Q: What is the target, and where does the binder sit?

A: It is the SpoOM protein of Falsibacillus. The site is an exposed strand edge, with neighboring strands and loops. Every structure and outcome here is a model's prediction, not an experimental measurement.

Q: The target sequence is: MLFHERLLKNKIGMPKACLYLDNDVYSKGGCINGQIEVKGGSAKKKIKRYDIDLISIDQFQKKEETINSRSVFCSHDCSPNKTGTFSFVLNIPDNIEKAAETKKFCVLIRVVLENAHSIIQKYPIHINQLVD

The starting design, a 94-residue minibinder, is: MEIDFDDFDPRQLRDVLQIIYEVLDRDNDEDYESMELFILNNDRWTLVVKNKDGIVIYTLKATSFKELLESLAKFASGNEDAIEIIFEAAEEEQ

The two are predicted to dock like this:
Amino acid sequence: MLFHERLLKNKIGMPKACLYLDNDVYSKGGCINGQIEVKGGSAKKKIKRYDIDLISIDQFQKKEETINSRSVFCSHDCSPNKTGTFSFVLNIPDNIEKAAETKKFCVLIRVVLENAHSIIQKYPIHINQLVD
Amino acid sequence: MEIDFDDFDPRQLRDVLQIIYEVLDRDNDEDYESMELFILNNDRWTLVVKNKDGIVIYTLKATSFKELLESLAKFASGNEDAIEIIFEAAEEEQ
């Protein structure tokens, strides 16, 4: 029996996604401009949703909180040997707590596919707390 | 049984909205391009529906997921499958 077969089924022919951000350091009240690039796999699939979340992570409590989020419910083709691009803007609230120096921030994206596992990518960012 | 919205992760509710969108998109007379959900500080929920021309044809605003579902039920009036899913999701909040 082939344990290779189970591992191969989980990876081979699946679409891939990359997250690109315009910066890795931001100010509160600013904007994150980004792109999700989705490269098609071996079979034609539909992209059903893009999720883009700004998340804070409390390192002491190991707790995640969603600060801001955007979801786009759609039906976009993801065809073999083709690459699609989805551009987004995600606003950073002014009211992010100054004690956030003990917290880390990231942009989390989730690409939801028809009849396949979602693609999840995290990108750490810094939010500058010295605005006063 | 009570869900505290201040601590609730809105990412989990997207799967419910996904099912609702698919039912509405399947059955509508207008071709939807997308539905966009914006959540700020877990207390400002905005749902925007666009047609194939990129025109916003519907906007819902709410301060909670339960309120969003109630408004969505009014939008989905006449679609029995969508109404059933919305009602079931709203009951889970109780």
């Amino acid at each position: 029996m082939l344990f290779h077969e189970r591992l191969l089924k989980n990876k081979i022919g699946m679409p891939k996604a990359c997250l690109y951000l315009d910066n890795d350091v931001y100010s509160k009240g600013g904007c994150i401009n980004g792109q999700i690039e989705v490269k098609g796999g071996s079979a034609k699939k539909k992209i059903k949703r893009y999720d883009i979340d700004l998340i804070s992570i409390d390192q002491f409590q190991k707790k995640e909180e969603t600060i801001n989020s955007r979801s786009v419910f759609c039906s976009h083709d993801c065809s073999p040997n083709k690459t699609g691009t989805f551009s987004f803007v995600l606003n950073i609230p002014d009211n992010i707590e100054k004690a956030a120096e003990t917290k880390k921030f990231c942009v989390l994206i989730r690409v939801v596919l028809e009849n396949a596992h979602s693609i999840i990518q995290k990108y750490p960012i810094h939010i500058n707390q010295l605005v006063d | 049984m009570e869900i505290d919205f201040d601590d609730f992760d809105p990412r989990q509710l997207r799967d419910v909205l996904q099912i609702i969108y698919e039912v509405l998109d399947r059955d509508n007379d207008e071709d939807y391009e997308s539905m966009e959900l914006f959540i700020l500080n877990n207390d400002r929920w905005t749902l925007v529906v666009k047609n194939k021309d990129g025109i916003v044809i519907y906007t819902l605003k709410a301060t909670s997921f339960k309120e969003l579902l109630e408004s969505l039920a009014k939008f989905a009036s006449g679609n029995e499958d969508a109404i059933e899913i919305i009602f079931e999701a709203a009951e889970e909040e109780q």

How do they meet?

A: The binder's first strand and the following loop pair with the target's backbone from I67 to F73. Its first helix lies alongside, reaching target F73 and a charged patch of K48, R49, D51 and D53. Each mutant is made from, and compared with, the incumbent, the best design so far.

Q: Binder L17, in that helix, and M35, in that strand, both rest against target F73. True or false: L17Y with M35K strengthens predicted binding.

A: False; predicted binding gets much weaker. Y17 still touches F73, while K35 keeps the backbone hydrogen bond to it but loses the packing. A charged side chain probably suits this aromatic surface poorly, though the bulkier tyrosine may share the blame.

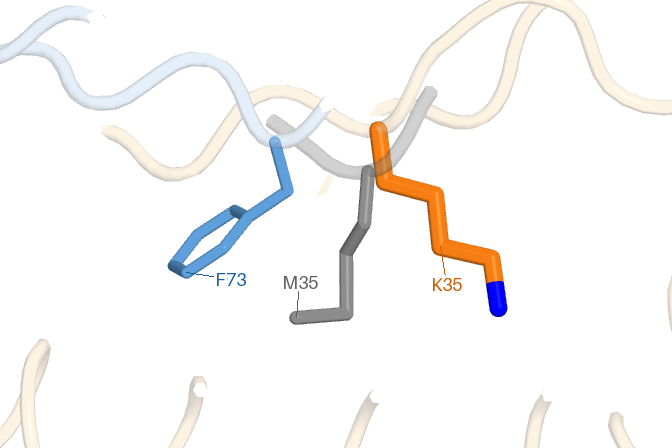
M35K beside target F73, with the old side chain gray, the new one orange and target residues blue. These views use one predicted model apiece and draw its polar contacts as dashes; the text counts only contacts that most of the models share.

Q: In the binder's strand, F38 lies against target R70, and L40 against target N68 and P93. Is the F38R, L40Y mutant expected to keep, gain or lose binding?

A: Likely to gain binding, and it becomes the incumbent. Both new residues keep the same partners, although R38 brings a positive charge near R70. Tyrosine's ring may cover the proline better, but neither change is tested alone.

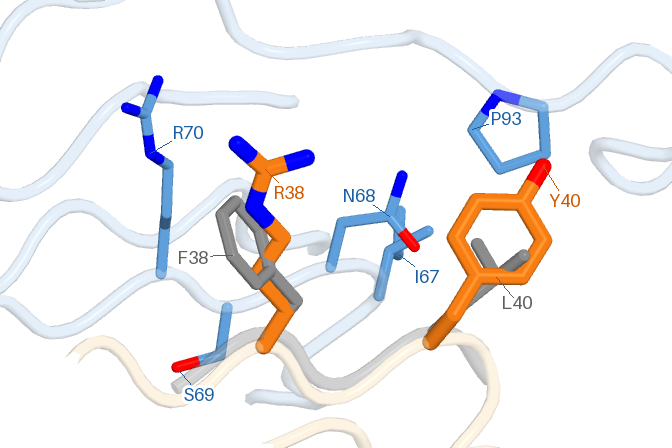
L40Y and F38R with target N68, R70 and P93.

Q: Binder M35 touches target F73, and loop residue N41 bonds to the backbone of target I67. Does M35L with N41Q hurt modelled binding?

A: Yes, it hurts predicted binding badly. Q41 keeps the backbone bond, packs against I67 and adds a hydrogen bond to target E65, but L35 loses the packing on F73. The added contacts apparently cannot make up for replacing methionine.

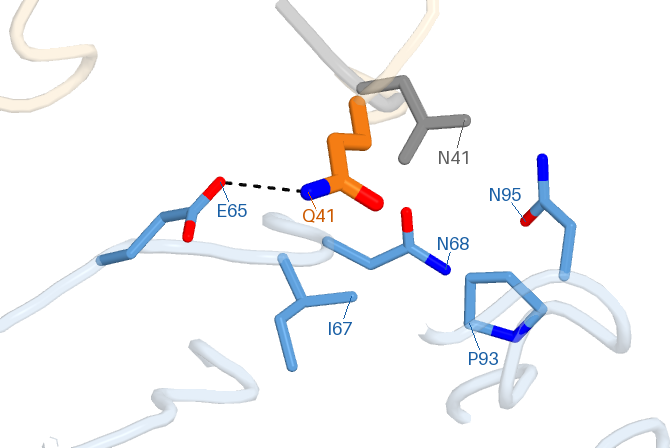
N41Q with target E65, I67 and N68.

Q: Suppose M35L, at the same F73 contact, comes with T63N, in a binder loop with no lasting target contact. Is the binder predicted to bind more or less avidly?

A: Less avidly, the prediction suggests. N63 makes no steady contact either, and L35 touches F73 this time. Binder D15 loses its salt bridge to target R49. Branched leucine may fit less well than flexible methionine even when contact survives.

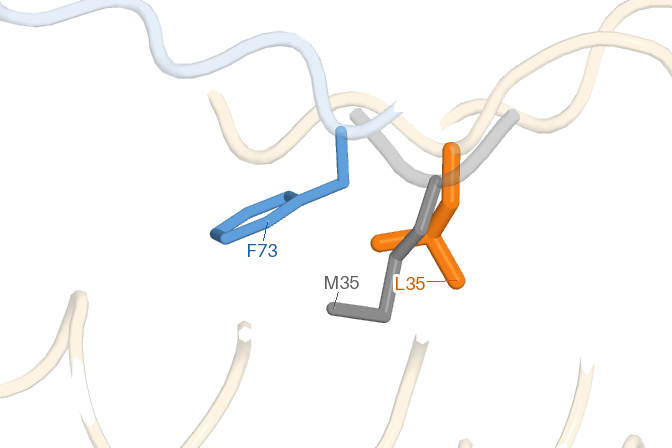
M35L beside target F73.

Q: In the binder's strand, S34 grazes target V72 and F73, and I39 pairs with the backbone of target S69. Classify the predicted effect of S34F with I39V as affinity-enhancing, affinity-reducing or neutral.

A: Affinity-reducing, by prediction. F34 settles against target V72 and C74, and V39 keeps the backbone bond, so the contacts do not explain the loss.

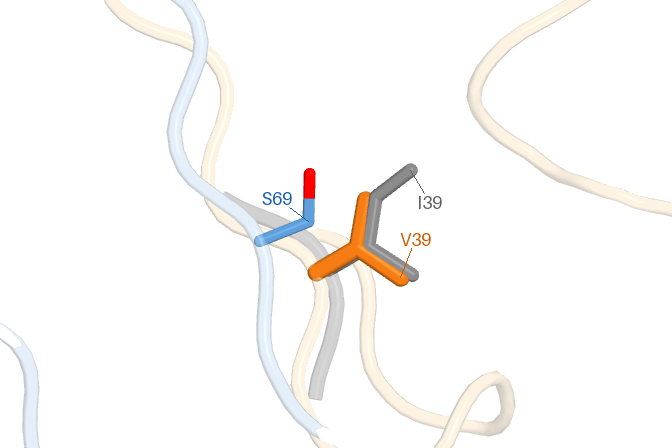
I39V beside target S69.

Q: Binder E22, in the helix, forms a salt bridge with target K48, and R38 leans on target R70. Is the E22P, R38K mutant expected to be worse at binding than the incumbent?

A: Yes, it is predicted to be worse. K38 behaves much like arginine, but P22 loses the bridge, and binder Q18 stops packing against K48. Proline may also distort the helix.

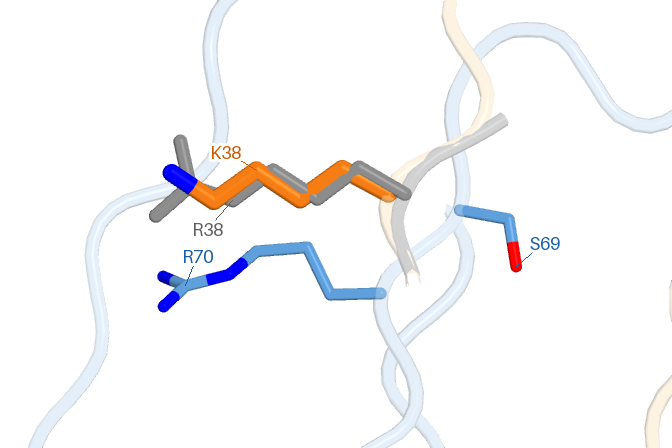
R38K with target S69 and R70.

Q: From the helix, binder R14 bridges to target D51 and D53 and hydrogen-bonds to S69 and S71; binder R38 adjoins target R70. True or false: R14Q with R38W strengthens predicted binding.

A: False; computed binding gets far weaker. W38 still lies against R70, and Q14 keeps both serine bonds, but both salt bridges disappear. The target's acidic pair probably wants a positive partner.

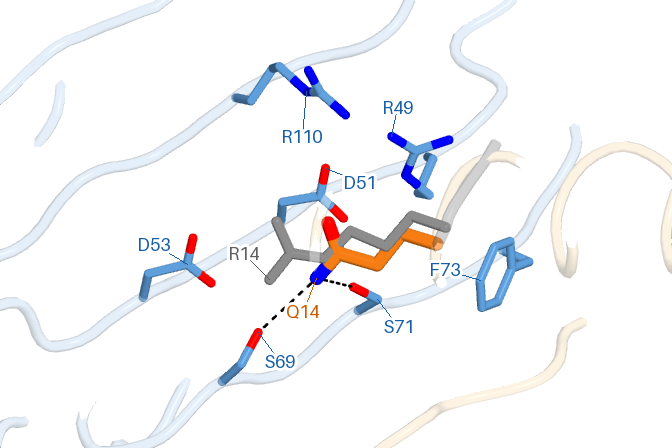
R14Q with target D51, D53, S69 and S71.

Q: With binder R14 at those aspartates and M35 on target F73, is R14H with M35R expected to keep, gain or lose binding?

A: Likely to lose a great deal. No reliable placement of the binder emerges, so new contacts cannot be read. Histidine is short and mostly neutral, and arginine brings charge to a nonpolar contact, so both positions plausibly suffer.

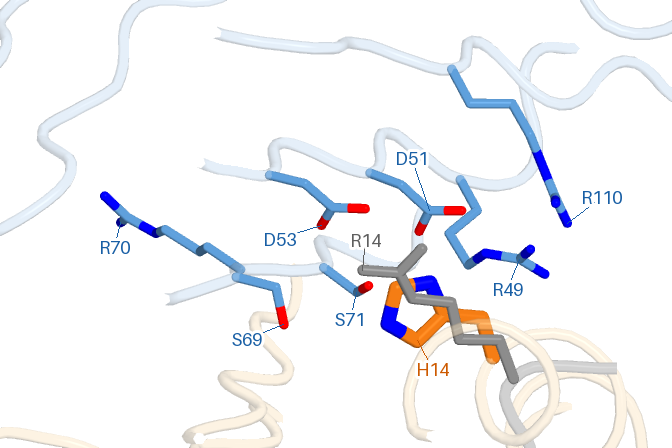
R14H with target D51, D53, S69 and S71.

Q: Binder D6, in a loop, has no stable target partner, while R14 holds both target aspartates. Does D6K with R14K hurt predicted binding?

A: No, modelled binding is essentially unchanged, and the incumbent stays. K6 finds no partner. K14 bridges to target D53 and bonds to S69 and S71, though the D51 bridge goes. Keeping the positive charge seems to preserve most of what arginine supplies.

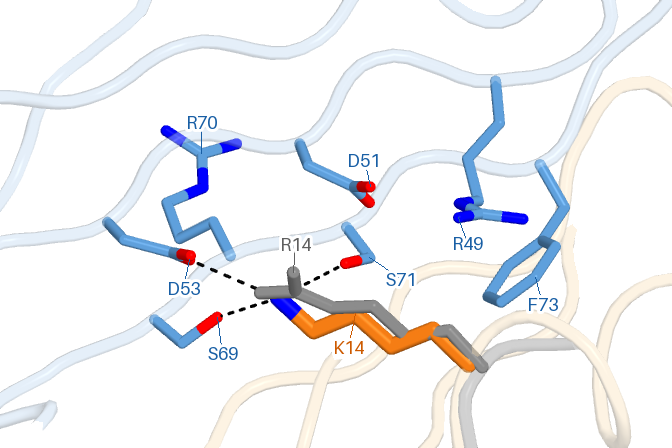
R14K with target D51, D53, S69 and S71.

Q: Binder Q18, in the helix, touches target K48 and F73 and hydrogen-bonds to R49; binder N41 pairs with target I67. After Q18Y and N41P, is computed binding more or less avid?

A: Much less avid, the prediction suggests. Y18 keeps the packing but loses the R49 bond. P41 touches target P93 but loses the I67 pairing, probably because proline has no backbone amide hydrogen to donate. Either loss could matter.

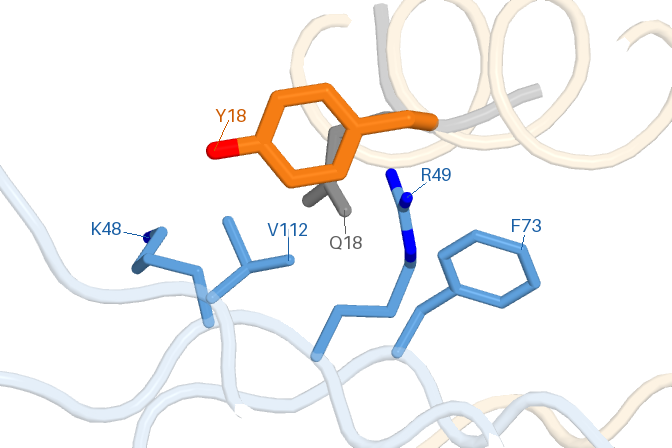
Q18Y with target K48, R49 and F73.

Q: Binder L17 contacts target F73, while strand residue E36 bridges to target R70 and touches V72. How would you classify L17D with E36N for expected affinity?

A: Strongly affinity-reducing in the prediction, with no trustworthy bound arrangement. Burying aspartate against an aromatic ring is likely costly, and neutral asparagine cannot form the salt bridge.

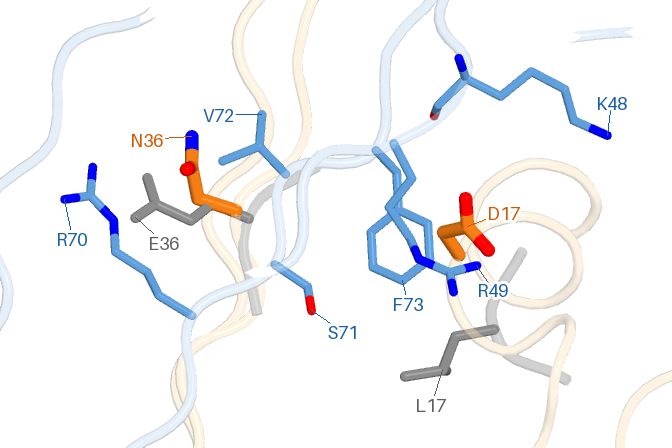
E36N and L17D, laid onto the earlier design's pose, with target R70, V72 and F73.

Q: Binder D15, in the helix, bridges to target R49, and M35 sits on target F73. Is D15S with M35N expected to be worse at binding than the incumbent?

A: Yes, it is predicted to be far worse. The binder docks differently, with S15 making no steady contact and N35 only brushing target F73 and C74. Short, polar asparagine may be unable to hold this end of the strand in place.

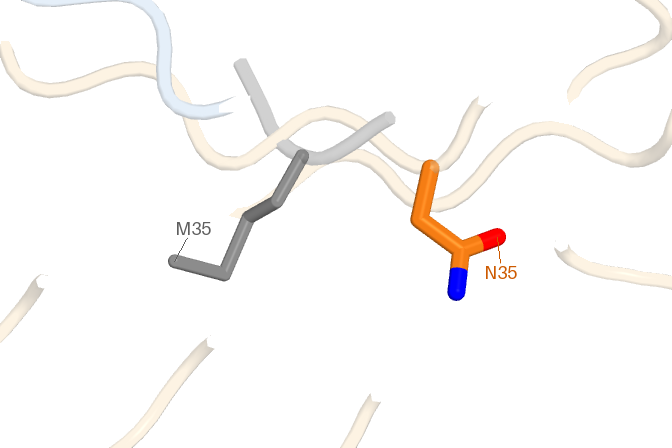
M35N, with the old binder laid onto the new pose and no target residue near enough to draw.

Q: Binder P10, in the helix, touches target T66, and E36 meets target R70 and V72. True or false: P10L with E36D strengthens modelled binding.

A: True, predicted binding improves, and this mutant becomes the incumbent. D36 keeps the R70 bridge without touching V72, and L10 only skims target D53, T66 and S69. Binder E33 gains a hydrogen bond to target H76 and binder D15 loses its bridge, but both shifts also occur in weaker mutants. The contacts leave the gain unexplained.

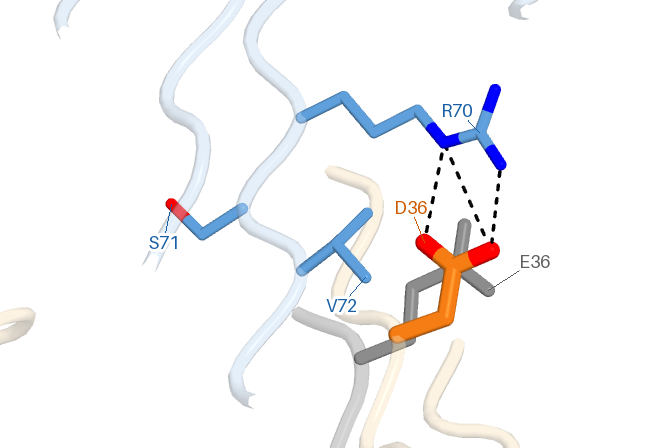
E36D with target R70, S71 and V72.

Q: Binder R14 still bridges to target D51 and D53, and I39 pairs with target S69. Is R14E with I39Y expected to keep, gain or lose binding?

A: Likely to lose binding heavily. Y39 keeps the backbone bond. E14 finds a bridge to target R49 but puts negative charge beside both aspartates, and that repulsion is a likely cause.

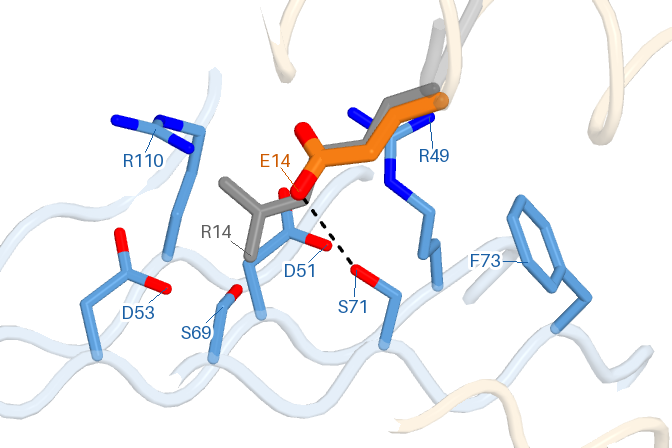
R14E with target R49, D51 and D53.

Q: Binder M35 lies on target F73, while the binder's own D53, in a loop, has no regular target contact. Does M35L with D53K hurt predicted binding?

A: Yes, computed binding suffers greatly. L35 retains its F73 contacts and K53 gains none, while binder Y40 loses touch with target N68. Leucine is again suspect, though the contacts hardly explain so large a drop.

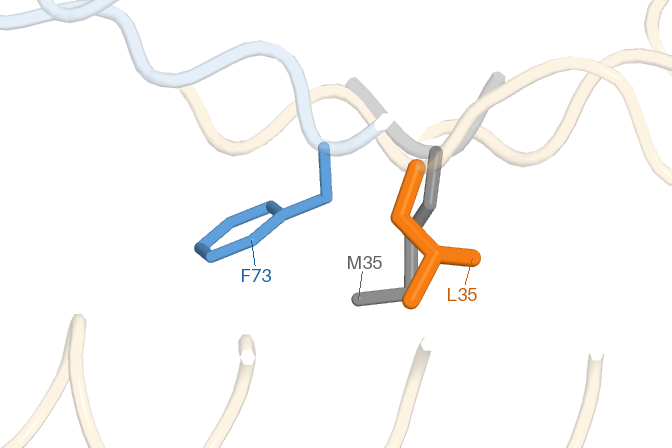
M35L next to target F73.

Q: Binder E22 bridges to target K48, and R38 rests on target R70. After E22K and R38L, is the binder predicted to bind more or less avidly?

A: Far less avidly, going by the prediction. L38 keeps the packing without the like-charge pairing, but K22 has no steady partner. As with proline there, losing the K48 bridge may be responsible, although position 38 changes in both mutants.

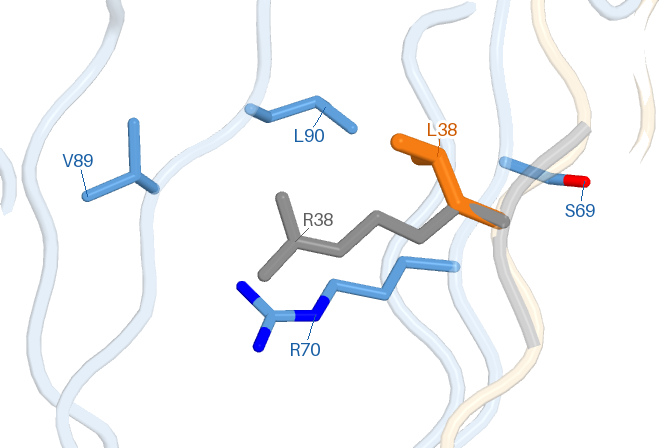
R38L with target S69 and R70.

Q: Binder M35 and I39 pair with target F73 and S69, respectively. Classify the predicted effect of M35L with I39V as affinity-enhancing, affinity-reducing or neutral.

A: Sharply affinity-reducing, as modelled. Both backbone bonds and the F73 packing persist, so the contacts offer no clear cause. Each change also appears in other weakened mutants, suggesting that side-chain shape matters along this strand.

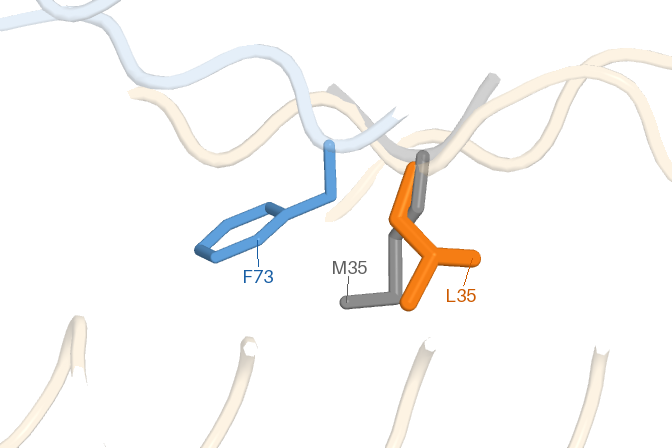
M35L and target F73.

Q: Binder D4, in a loop, has no consistent target contact, and Y40 covers target N68 and P93. Is D4H with Y40I predicted to be worse at binding than the incumbent?

A: Yes, it is expected to be worse. H4 gains no contact, and I40 touches the same two residues. A broad ring may suit that surface better than an aliphatic chain, consistent with the gain that accompanies L40Y.

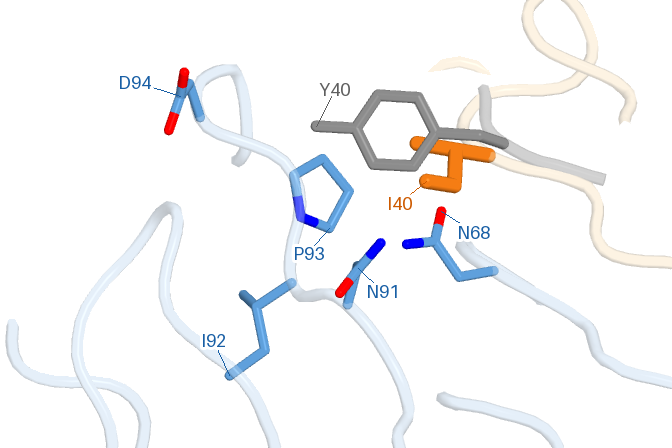
Y40I with target N68 and P93.

Q: Which design is best overall?

A: The one carrying P10L, E36D, F38R and L40Y. It is predicted to bind better than the start, with a confidently modelled interface.

Its sequence is: MEIDFDDFDLRQLRDVLQIIYEVLDRDNDEDYESMDLRIYNNDRWTLVVKNKDGIVIYTLKATSFKELLESLAKFASGNEDAIEIIFEAAEEEQ

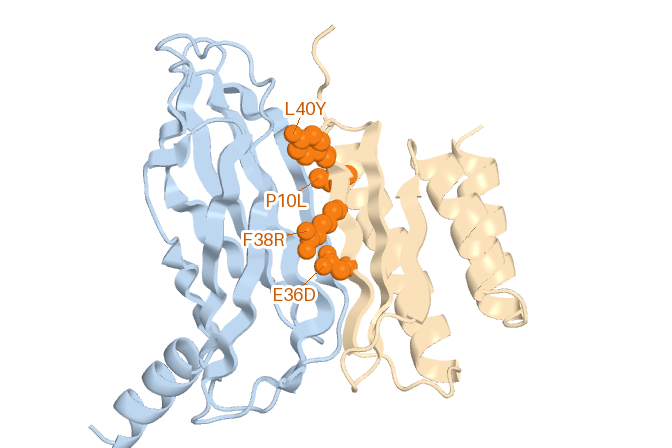
The final complex, with the target pale blue, the binder pale orange and side chains that differ from the start as orange spheres.

Q: What does this target want from a binder?

A: The predictions favor a strand whose positions 35, 37 and 39 pair with the backbone of target F73, S71 and S69. They favor methionine at 35, joined around F73 by binder L17, Q18 and Y21, and a positive side chain at 14, arginine or apparently lysine, facing target D51 and D53.

They also favor acids at binder 22 and 36 for target K48 and R70, glutamine at 18 to bond with target R49, and tyrosine at 40 over target P93, alongside arginine at 38. Because changes come in pairs, these individual preferences are inferences.

The predictions argue against neutralizing or reversing the charge at binder 14 or 22, putting charge at 17 or 35, replacing M35 even with leucine, swapping I39 for valine, or introducing proline at 22 or 41.